The target is inosose dehydratase, with this sequence: MDFSLQLYSARNAQPLTEVLSGLAKMGYTQVEGFGGVYEDPDALRQMLDANGLSMPSGHFGIDELEADTARYIELAKYLGITRIFAPFLAPSERPQTEADWISFAHRLAQVGTKVQAAGLSFGWHNHDFEFQCEYNGRTPMEIILTEAPEIDWEADIAWIIRGGHDPISWIERYGSRITAVHVKDIAATGECADEDGWADVGFGTVQWGQILSVLQEKSRACVYVMEHDNPSDFARFAQRSLNSLKMLEGV

The starting binder is a nanobody, numbered sequentially along its chain: DVQLVESGGGLVQPGGSLRLSCAASGFTISSYDMGWFRQAPGKEREFIGAIDNYEDNTFYAVSVKGRFTISRDNSKNTLYLQMNSLRPEDTAVYYCAAGNGFDINSGESYSYWGQGTLVTVSS

A model of the two together, with the target as the first chain:
């Protein structure tokens, strides 16, 4: 397994230069980008190179990708990103009908065609809202996967659980679509309230040992991306999570 | 004519509550990380908290976590700060800010700033 970290987890910690050097010293070889790191691509490229880190995946907003796909393809190539994921819809922008979810899936497919023509991959990164309702027997996540059959899925396991669904069932049905995984953990009820109920990987309730086994058997996941949405101690989160995943992998 | 205008400041007793508003014009707040900062007389400006434009997650300084709540209403283009259990050390000028820099705690990540609203917590 290739272990990565979503840089979003570090945005309340310290300057990016120190974040990247710290991750490299811990033994990370990869990071995942998001909108907060793309403002100065030259500086980012230099920091990655100086620390021996690669950025094979990155999050880009769907509206930005639609407005100027060529710009973000060029940015991705410059940074070494080969996997572009769109991660989120604000609540006010979320479709409320089956037809509008199908239309959204077609928007993703259109971006995917352009990104794939440039030699990169494109996919969707889920949260909880794609699992919280059904339209004629399909969740929004199922509509996306079936109506945009050529895009990949960056499966966020903790968000599937927060959405009220069994991640193992989803991996068994759609594992061939999963090319990357977000590894997050959920604290037991009432714990880690100062961190919004998230936990360092391996220190929460998510059964990562079983889930990793199913992912290795049933998915095409190439990248495992650690994330915590609000760590009070970023270095603790990053180190503990790496150690947990290495122990579960048997390395 | 980009503007951020804070309002809702005033005098309040210790243990009281106050709600600040920040009305934005000239840009759409949903496209930015939105932050609250404060500056007491003779002190450096201090990060209070933020709501990001990525996943709408909120971030809080340790000194206010559990007492202050940040929210925004994109339909009104307005950011809010609900302040509960106020203490005399919360006395400061409160600033609203917008930006897209990496370090959400750093004032250098914010490009637009309001002029501030005074909050005084005194018995």
């Amino acid at each position: 397994m290739d272990f990565s970290l979503q840089l979003y987890s570090a945005r309340n910690a310290q300057p990016l230069t120190e974040v990247l050097s710290g991750l490299a010293k811990m033994g990370y070889t990869q990071v995942e980008g998001f909108g907060g790191v793309y403002e100065d691509p030259d500086a980012l490229r230099q920091m990655l190179d100086a620390n021996g880190l690669s950025m094979p995946s990155g999050h880009f907003g769907i509206d930005e990708l639609e407005a100027d796909t060529a710009r973000y393809i060029e940015l991705a190539k410059y940074l070494g990103i080969t996997r572009i994921f769109a991660p989120f819809l604000a609540p006010s922008e979320r479709p409320q009908t089956e037809a509008d979810w199908i239309s959204f899936a077609h928007r993703l497919a259109q971006v995917g065609t352009k990104v794939q023509a440039a030699g990169l991959s494109f996919g969707w990164h889920n949260h909880d809202f794609e699992f919280q309702c059904e339209y004629n027997g399909r969740t929004p996540m199922e509509i996306i996967l079936t109506e945009a059959p050529e895009i990949d899925w960056e499966a966020d396991i903790a968000w599937i659980i927060r959405g009220g669904h069994d991640p193992i069932s989803w991996i068994e049905r759609y594992g061939s679509r999963i090319t990357a995984v977000h590894v997050k953990d959920i604290a037991a009820t009432g714990e880690c309230a100062d961190e919004d109920g998230w936990a360092d990987v391996g220190f929460g309730t998510v059964q990562w040992g079983q889930i990793l086994s199913v992912l290795q058997e049933k998915s095409r996941a190439c990248v495992y991306v650690m994330e915590h949405d609000n760590p009070s101690d970023f270095a603790r989160f990053a180190q503990r999570s790496l150690n947990s995943l290495k122990m579960l992998e048997g390395v | 004519d980009v503007q951020l205008v804070e309002s809702g400041g005033g005098l309040v007793q210790p243990g009281g509550s106050l709600r600040l508003s920040c009305a934005a014009s000239g840009f759409t707040i949903s496209s930015y990380d939105m932050g609250w900062f404060r500056q007491a007389p003779g002190k450096e400006r201090e990060f209070i908290g933020a709501i990001d434009n990525y996943e709408d997650n909120t971030f809080y300084a340790v000194s206010v976590k559990g007492r202050f709540t940040i929210s925004r209403d994109n339909s009104k283009n307005t950011l809010y700060l609900q302040m509960n259990s106020l203490r005399p050390e919360d006395t400061a000028v409160y600033y609203c800010a917008a930006g897209n820099g990496f370090d959400i705690n750093s004032g250098e990540s914010y490009s637009y700033w309001g002029q501030g609203t005074l909050v005084t917590v005194s018995s």

All structures and binding effects here are computed, and would need experiments to confirm them.

Round 1 tries G101S in CDR3, where the glycine only grazes target R11, G36 and E39. In this binder, the substitution sharply reduces predicted binding. The variant finds no reliable pose, perhaps because the loop needs glycine's small size or backbone freedom. The starting design remains the current lead.

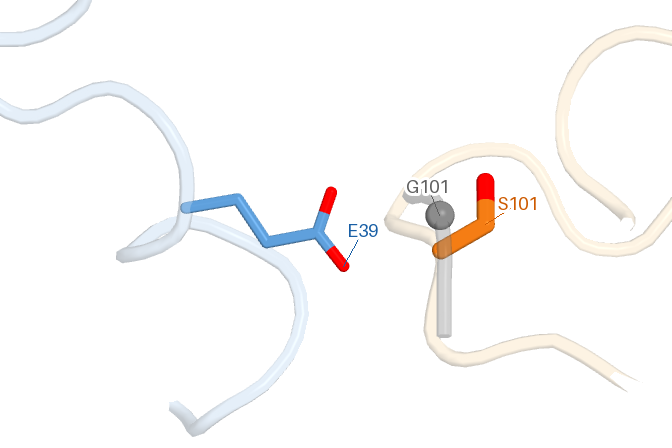
G101S laid onto the earlier design's pose near target E39, with the old side chain gray, the new one orange and target residues blue. Dashes in these pictures mark polar contacts in a single prediction; the text counts only contacts that most of the models share.

Round 2 combines D33N in CDR1 with I104K in CDR3. D33 forms a salt bridge with target R11, while I104 shares a backbone hydrogen bond with that arginine and lies against it and target N12. The pair is worth a look, because it severely impairs modelled binding. No convincing complex emerges. Removing an acid and adding a base near an arginine could each hurt, and the two effects cannot be separated here.

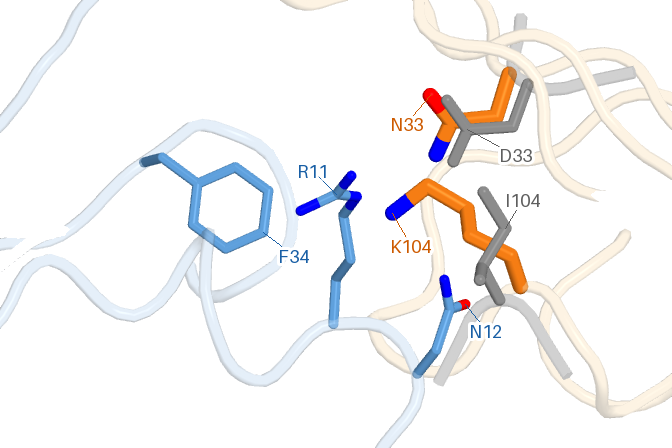
D33N and I104K with target R11, N12 and F34.

Round 3 makes E55Y and N57K in CDR2. E55 touches target F88 and hydrogen-bonds to H127, but sits near another acid, target D229. N57 hydrogen-bonds to target Y8. The prediction marks this pair as affinity-enhancing, and it becomes the current lead. Y55 nestles among target Y8, P87, F88 and H127 and hydrogen-bonds to target H59, while K57 meets target Y8 and N230 and forms a salt bridge with D196. Aromatic packing and a better charge match probably help, though neither substitution can take the credit alone.

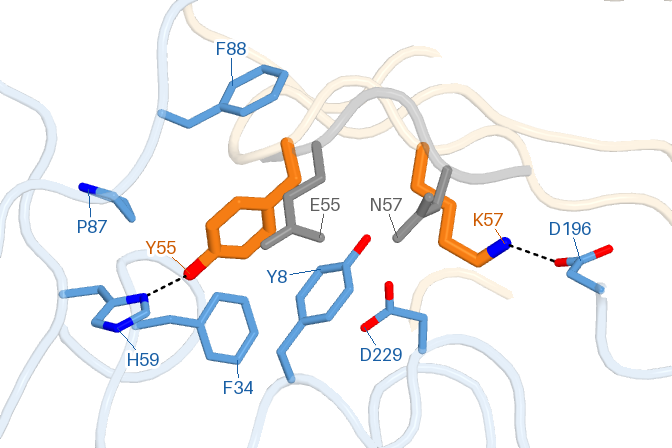
E55Y and N57K with target Y8, H59, P87, F88, D196 and D229.

Round 4 tests D33R, reversing the charge that pairs with target R11. In this binder, D33R is predicted to weaken binding greatly. R33 finds no lasting partner, and binder K57 shifts its salt bridge from target D196 to D229. The likeliest cause is that attraction to R11 has turned into repulsion.

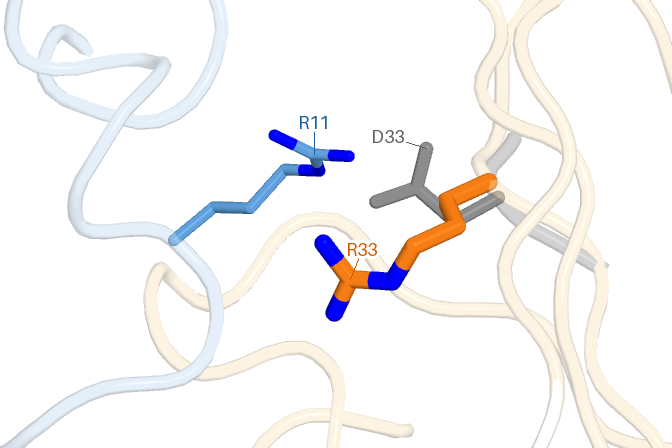
D33R with target R11.

Round 5 introduces D103Q in CDR3, where the aspartate only brushes target R11, N12, Q14 and P15. This one deserves a look, because it improves computed binding, and it joins E55Y and N57K in the current lead. Q103 hydrogen-bonds to the backbone of target A13 and rests on Q14 and P15, while binder N105 gains a hydrogen bond to target N12. Glutamine is longer and can donate to a backbone carbonyl, which plausibly suits this loop.

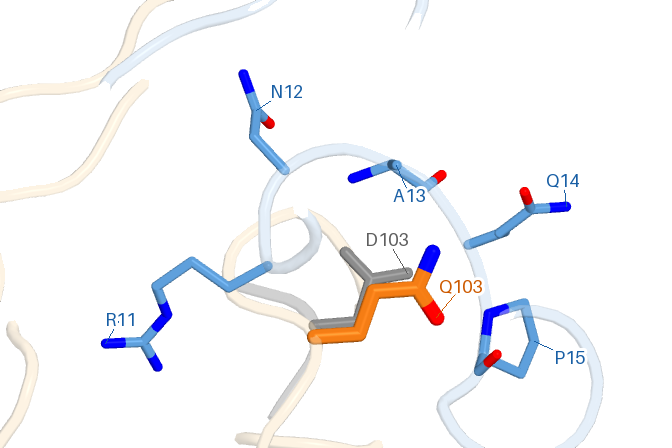
D103Q with target R11, N12, A13, Q14 and P15.

Round 6 pairs Y55E with Q103Y. Y55 sits among target Y8, H59, P87, F88 and H127, and Q103 lies along target A13 to P15. The pair reads as strongly affinity-reducing in the prediction. It yields no dependable pose to inspect. The reversion presumably gives up aromatic packing, but the starting design docks with E55, so tyrosine at 103 may also fit poorly.

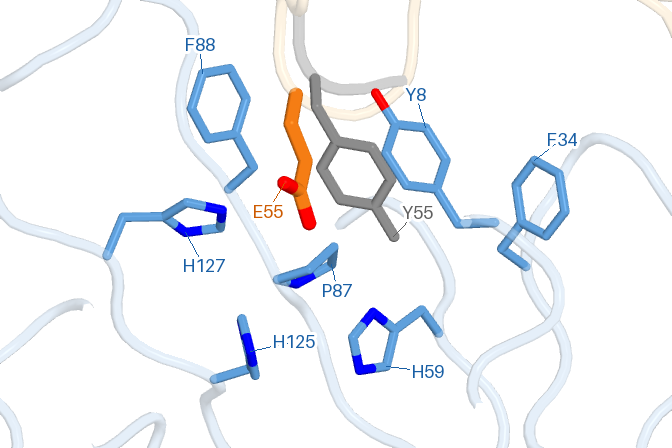
Y55E with target Y8, H59, P87, F88 and H127.

Round 7 makes F102T in CDR3. The phenylalanine occupies a largely hydrophobic pocket formed by target L7, A10, R11, L16, F34 and V37. In this nanobody, F102T cuts expected binding drastically. Threonine keeps the backbone hydrogen bonds to target R11 and G36, but packs only against L16 and G36. It seems too small and polar for the pocket, and an extra hydrogen bond to G36 does not compensate.

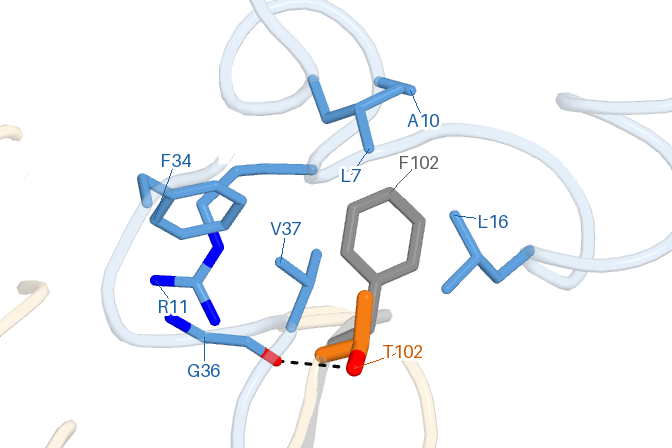
F102T with target L7, A10, R11, L16, F34, G36 and V37.

Round 8 brings D52L and F59N into CDR2. D52 touches and hydrogen-bonds to target Y8, and F59 lies across target Y8, R11 and N12. The combination merits attention, because predicted binding falls steeply. L52 scarcely reaches the target, N59 hydrogen-bonds to target N12 and N230, and binder D33 loses its salt bridge. The arrangement around target Y8 and R11 appears to loosen, through either substitution or both.

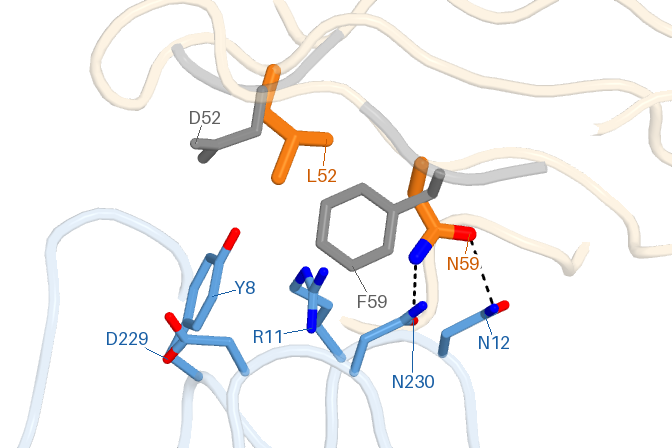
D52L and F59N with target Y8, R11, N12, D229 and N230.

Round 9 tries D56G, removing a CDR2 side chain that leans on target F88. The computed verdict on D56G is roughly affinity-neutral, so the current lead keeps its aspartate. Glycine makes no persistent contact, and binder F102 stops packing against target R11. The contact at position 56 apparently contributes little.

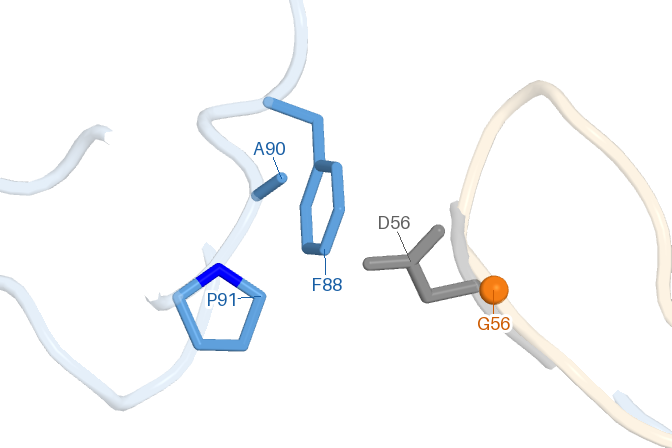
D56G with target F88, A90 and P91.

Round 10 tests I104E, at the isoleucine lying against target R11 and N12. In this binder, I104E greatly lowers modelled binding. The variant cannot be placed on the target with confidence. An acid near an arginine might look attractive, but this position probably needs nonpolar packing, and partly burying a charge is costly.

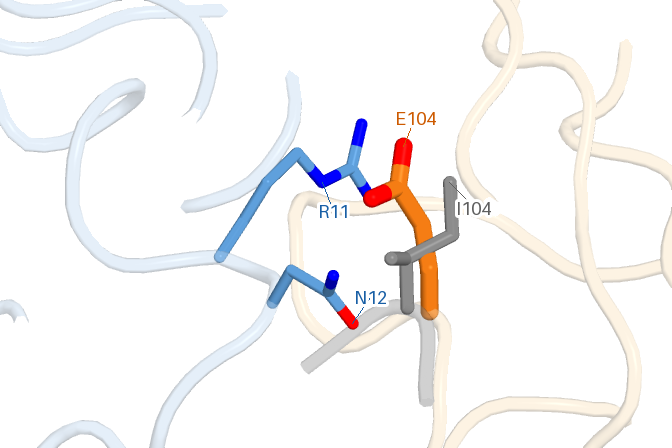
I104E laid onto the earlier design's pose, with target R11 and N12.

Round 11 puts F102I into the pocket where the ring touches target L7, A10, R11, L16, F34 and V37. It is worth noting, because it impairs predicted binding, though less severely than threonine. Isoleucine retains packing with target L16 and V37 but loses the rest, along with the backbone hydrogen bond to G36. Hydrophobicity seems to do part of the job, with the ring's size and shape supplying the remainder.

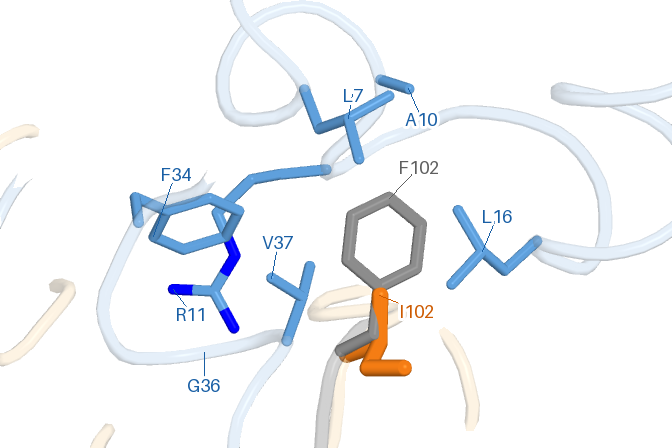
F102I with target L7, A10, R11, L16, F34, G36 and V37.

Round 12 makes D52W, replacing the aspartate that hydrogen-bonds to target Y8. The prediction classes D52W as heavily affinity-reducing. No credible binding mode appears. Together with the leucine variant, this suggests that the position needs a small polar group able to accept a hydrogen bond.

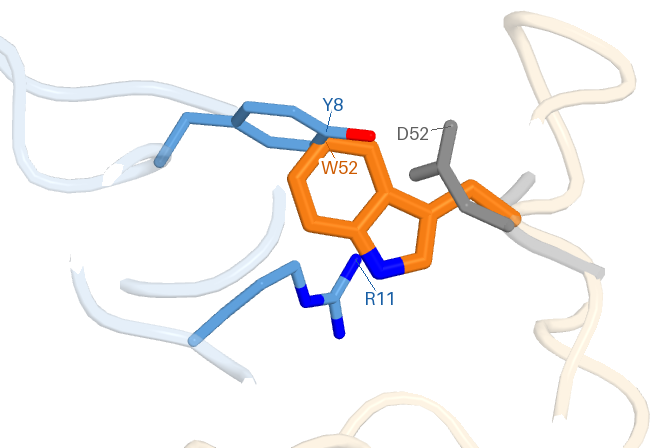
D52W laid onto the earlier design's pose, with target Y8 and R11.

Round 13 changes neighbouring CDR2 tyrosines with Y54M and Y55E. Y54 lies against target R11, F34, G35 and G36, hydrogen-bonding to both glycine backbones, and Y55 occupies its site by target H59 and F88. In this binder, the two together reduce expected binding. M54 touches target Y8, F34 and G35 without those hydrogen bonds. E55 trades the bond to target H59 for one to H127 and again approaches D229. Lost hydrogen bonds and renewed repulsion could both contribute.

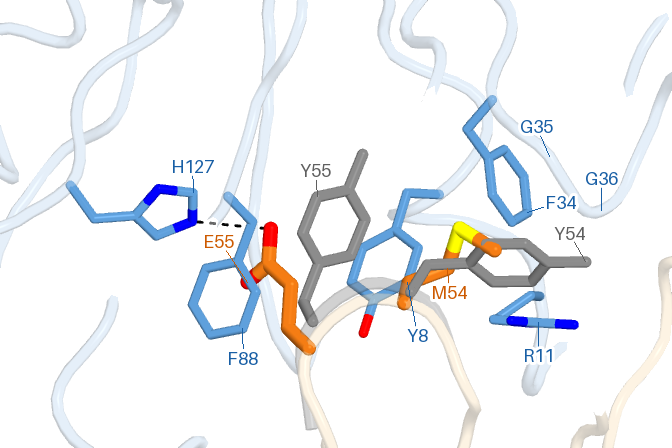
Y54M and Y55E with target Y8, R11, F34, G35, G36, F88 and H127.

Round 14 combines Y55L, at the tyrosine bonded to target H59, with F102W, at the ring between target L7, L16 and F34. The pair repays a look, because computed binding declines. L55 loses target P87 and H59. W102 keeps the pocket's packing and reaches target Q14 and P15, but gives up the backbone bond to G36, and binder Y54 shifts away from target G35. The leucine may underfill its site or the tryptophan may crowd its neighbours, and neither is tested alone.

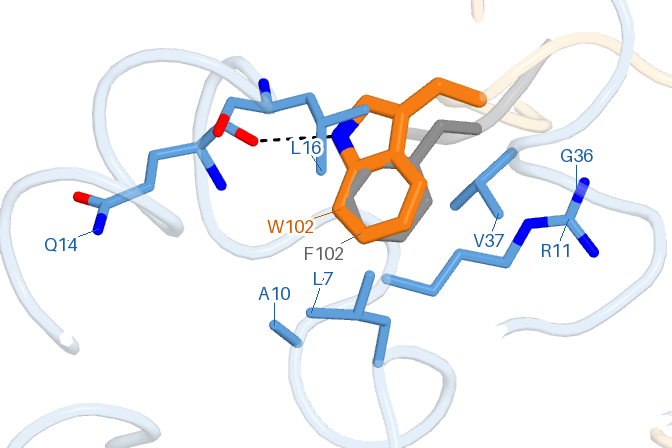
F102W with target L7, A10, R11, Q14, L16, G36 and V37.

Round 15 tries I104L, again where isoleucine rests on target R11 and N12. I104L comes out as essentially neutral for predicted affinity, and the current lead is unchanged. Leucine keeps the backbone hydrogen bond and packing with target R11, while losing N12. An aliphatic side chain of this size appears sufficient.

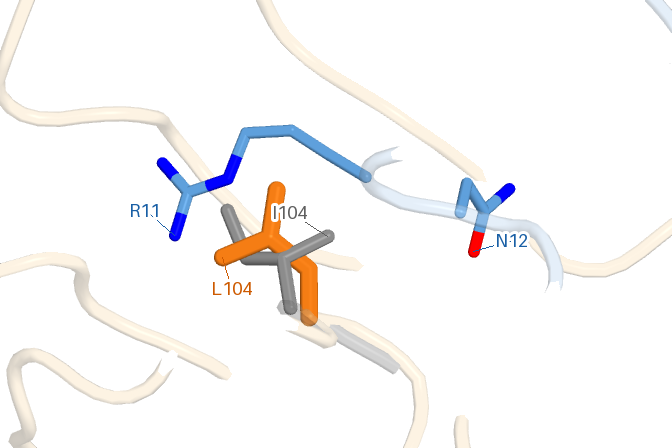
I104L with target R11 and N12.

Round 16 places D33W at the salt bridge to target R11. In this binder, D33W is expected to diminish binding substantially. Tryptophan packs against target Y8, R11 and F34, but the ion pair is gone, and binder Y54 and G101 also lose contacts with R11. Every replacement tried here removes the negative charge, which is probably what matters.

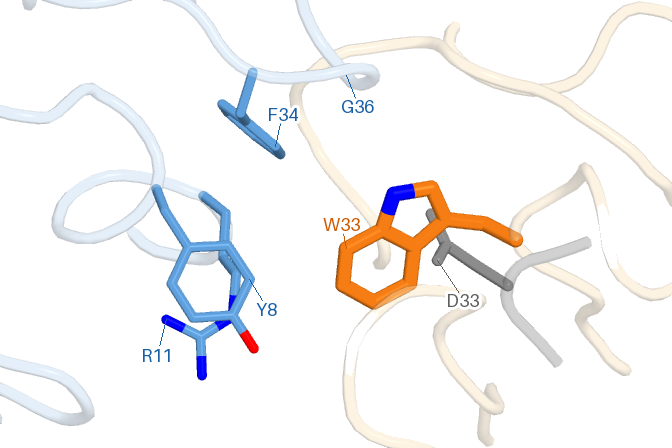
D33W with target Y8, R11, F34 and G36.

The best design overall is the one from round 5, carrying E55Y, N57K and D103Q. It is predicted to bind far better than the start, with a confidently modelled interface.

Its sequence is: DVQLVESGGGLVQPGGSLRLSCAASGFTISSYDMGWFRQAPGKEREFIGAIDNYYDKTFYAVSVKGRFTISRDNSKNTLYLQMNSLRPEDTAVYYCAAGNGFQINSGESYSYWGQGTLVTVSS

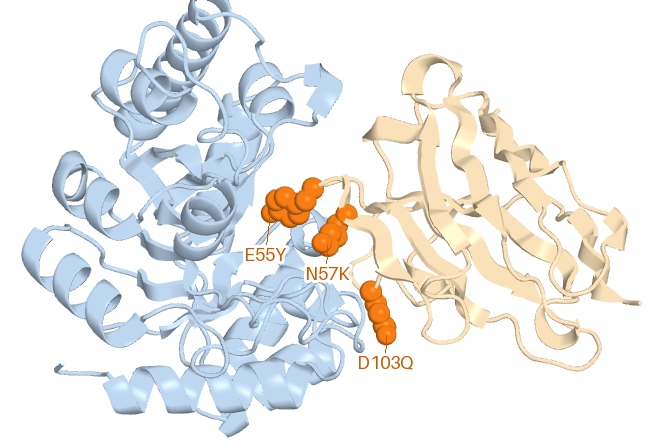
The whole final complex, with the target pale blue, the binder pale orange and the side chains of E55Y, N57K and D103Q as orange spheres.

The predictions favor a binder built around target R11 and the pocket beside it. That means an acid at binder position 33 to pair with the arginine, phenylalanine at 102 to fill the pocket, glycine at 101, and isoleucine or leucine at 104. Glutamine at 103 suits the target loop from A13 to P15, with binder N105 holding target N12 nearby.

In CDR2 they favor aspartate at 52 against target Y8, tyrosines at 54 and 55 that both pack and hydrogen-bond, lysine at 57 facing target D196 and D229, and phenylalanine at 59, although most of that evidence comes from paired substitutions. Position 56 can lose its side chain with little predicted effect. The changes to avoid are removing the charge at 33, shrinking 102, adding bulk at 52 or 101, placing a charge at 104 and, probably, returning an acid to 55 beside target D229.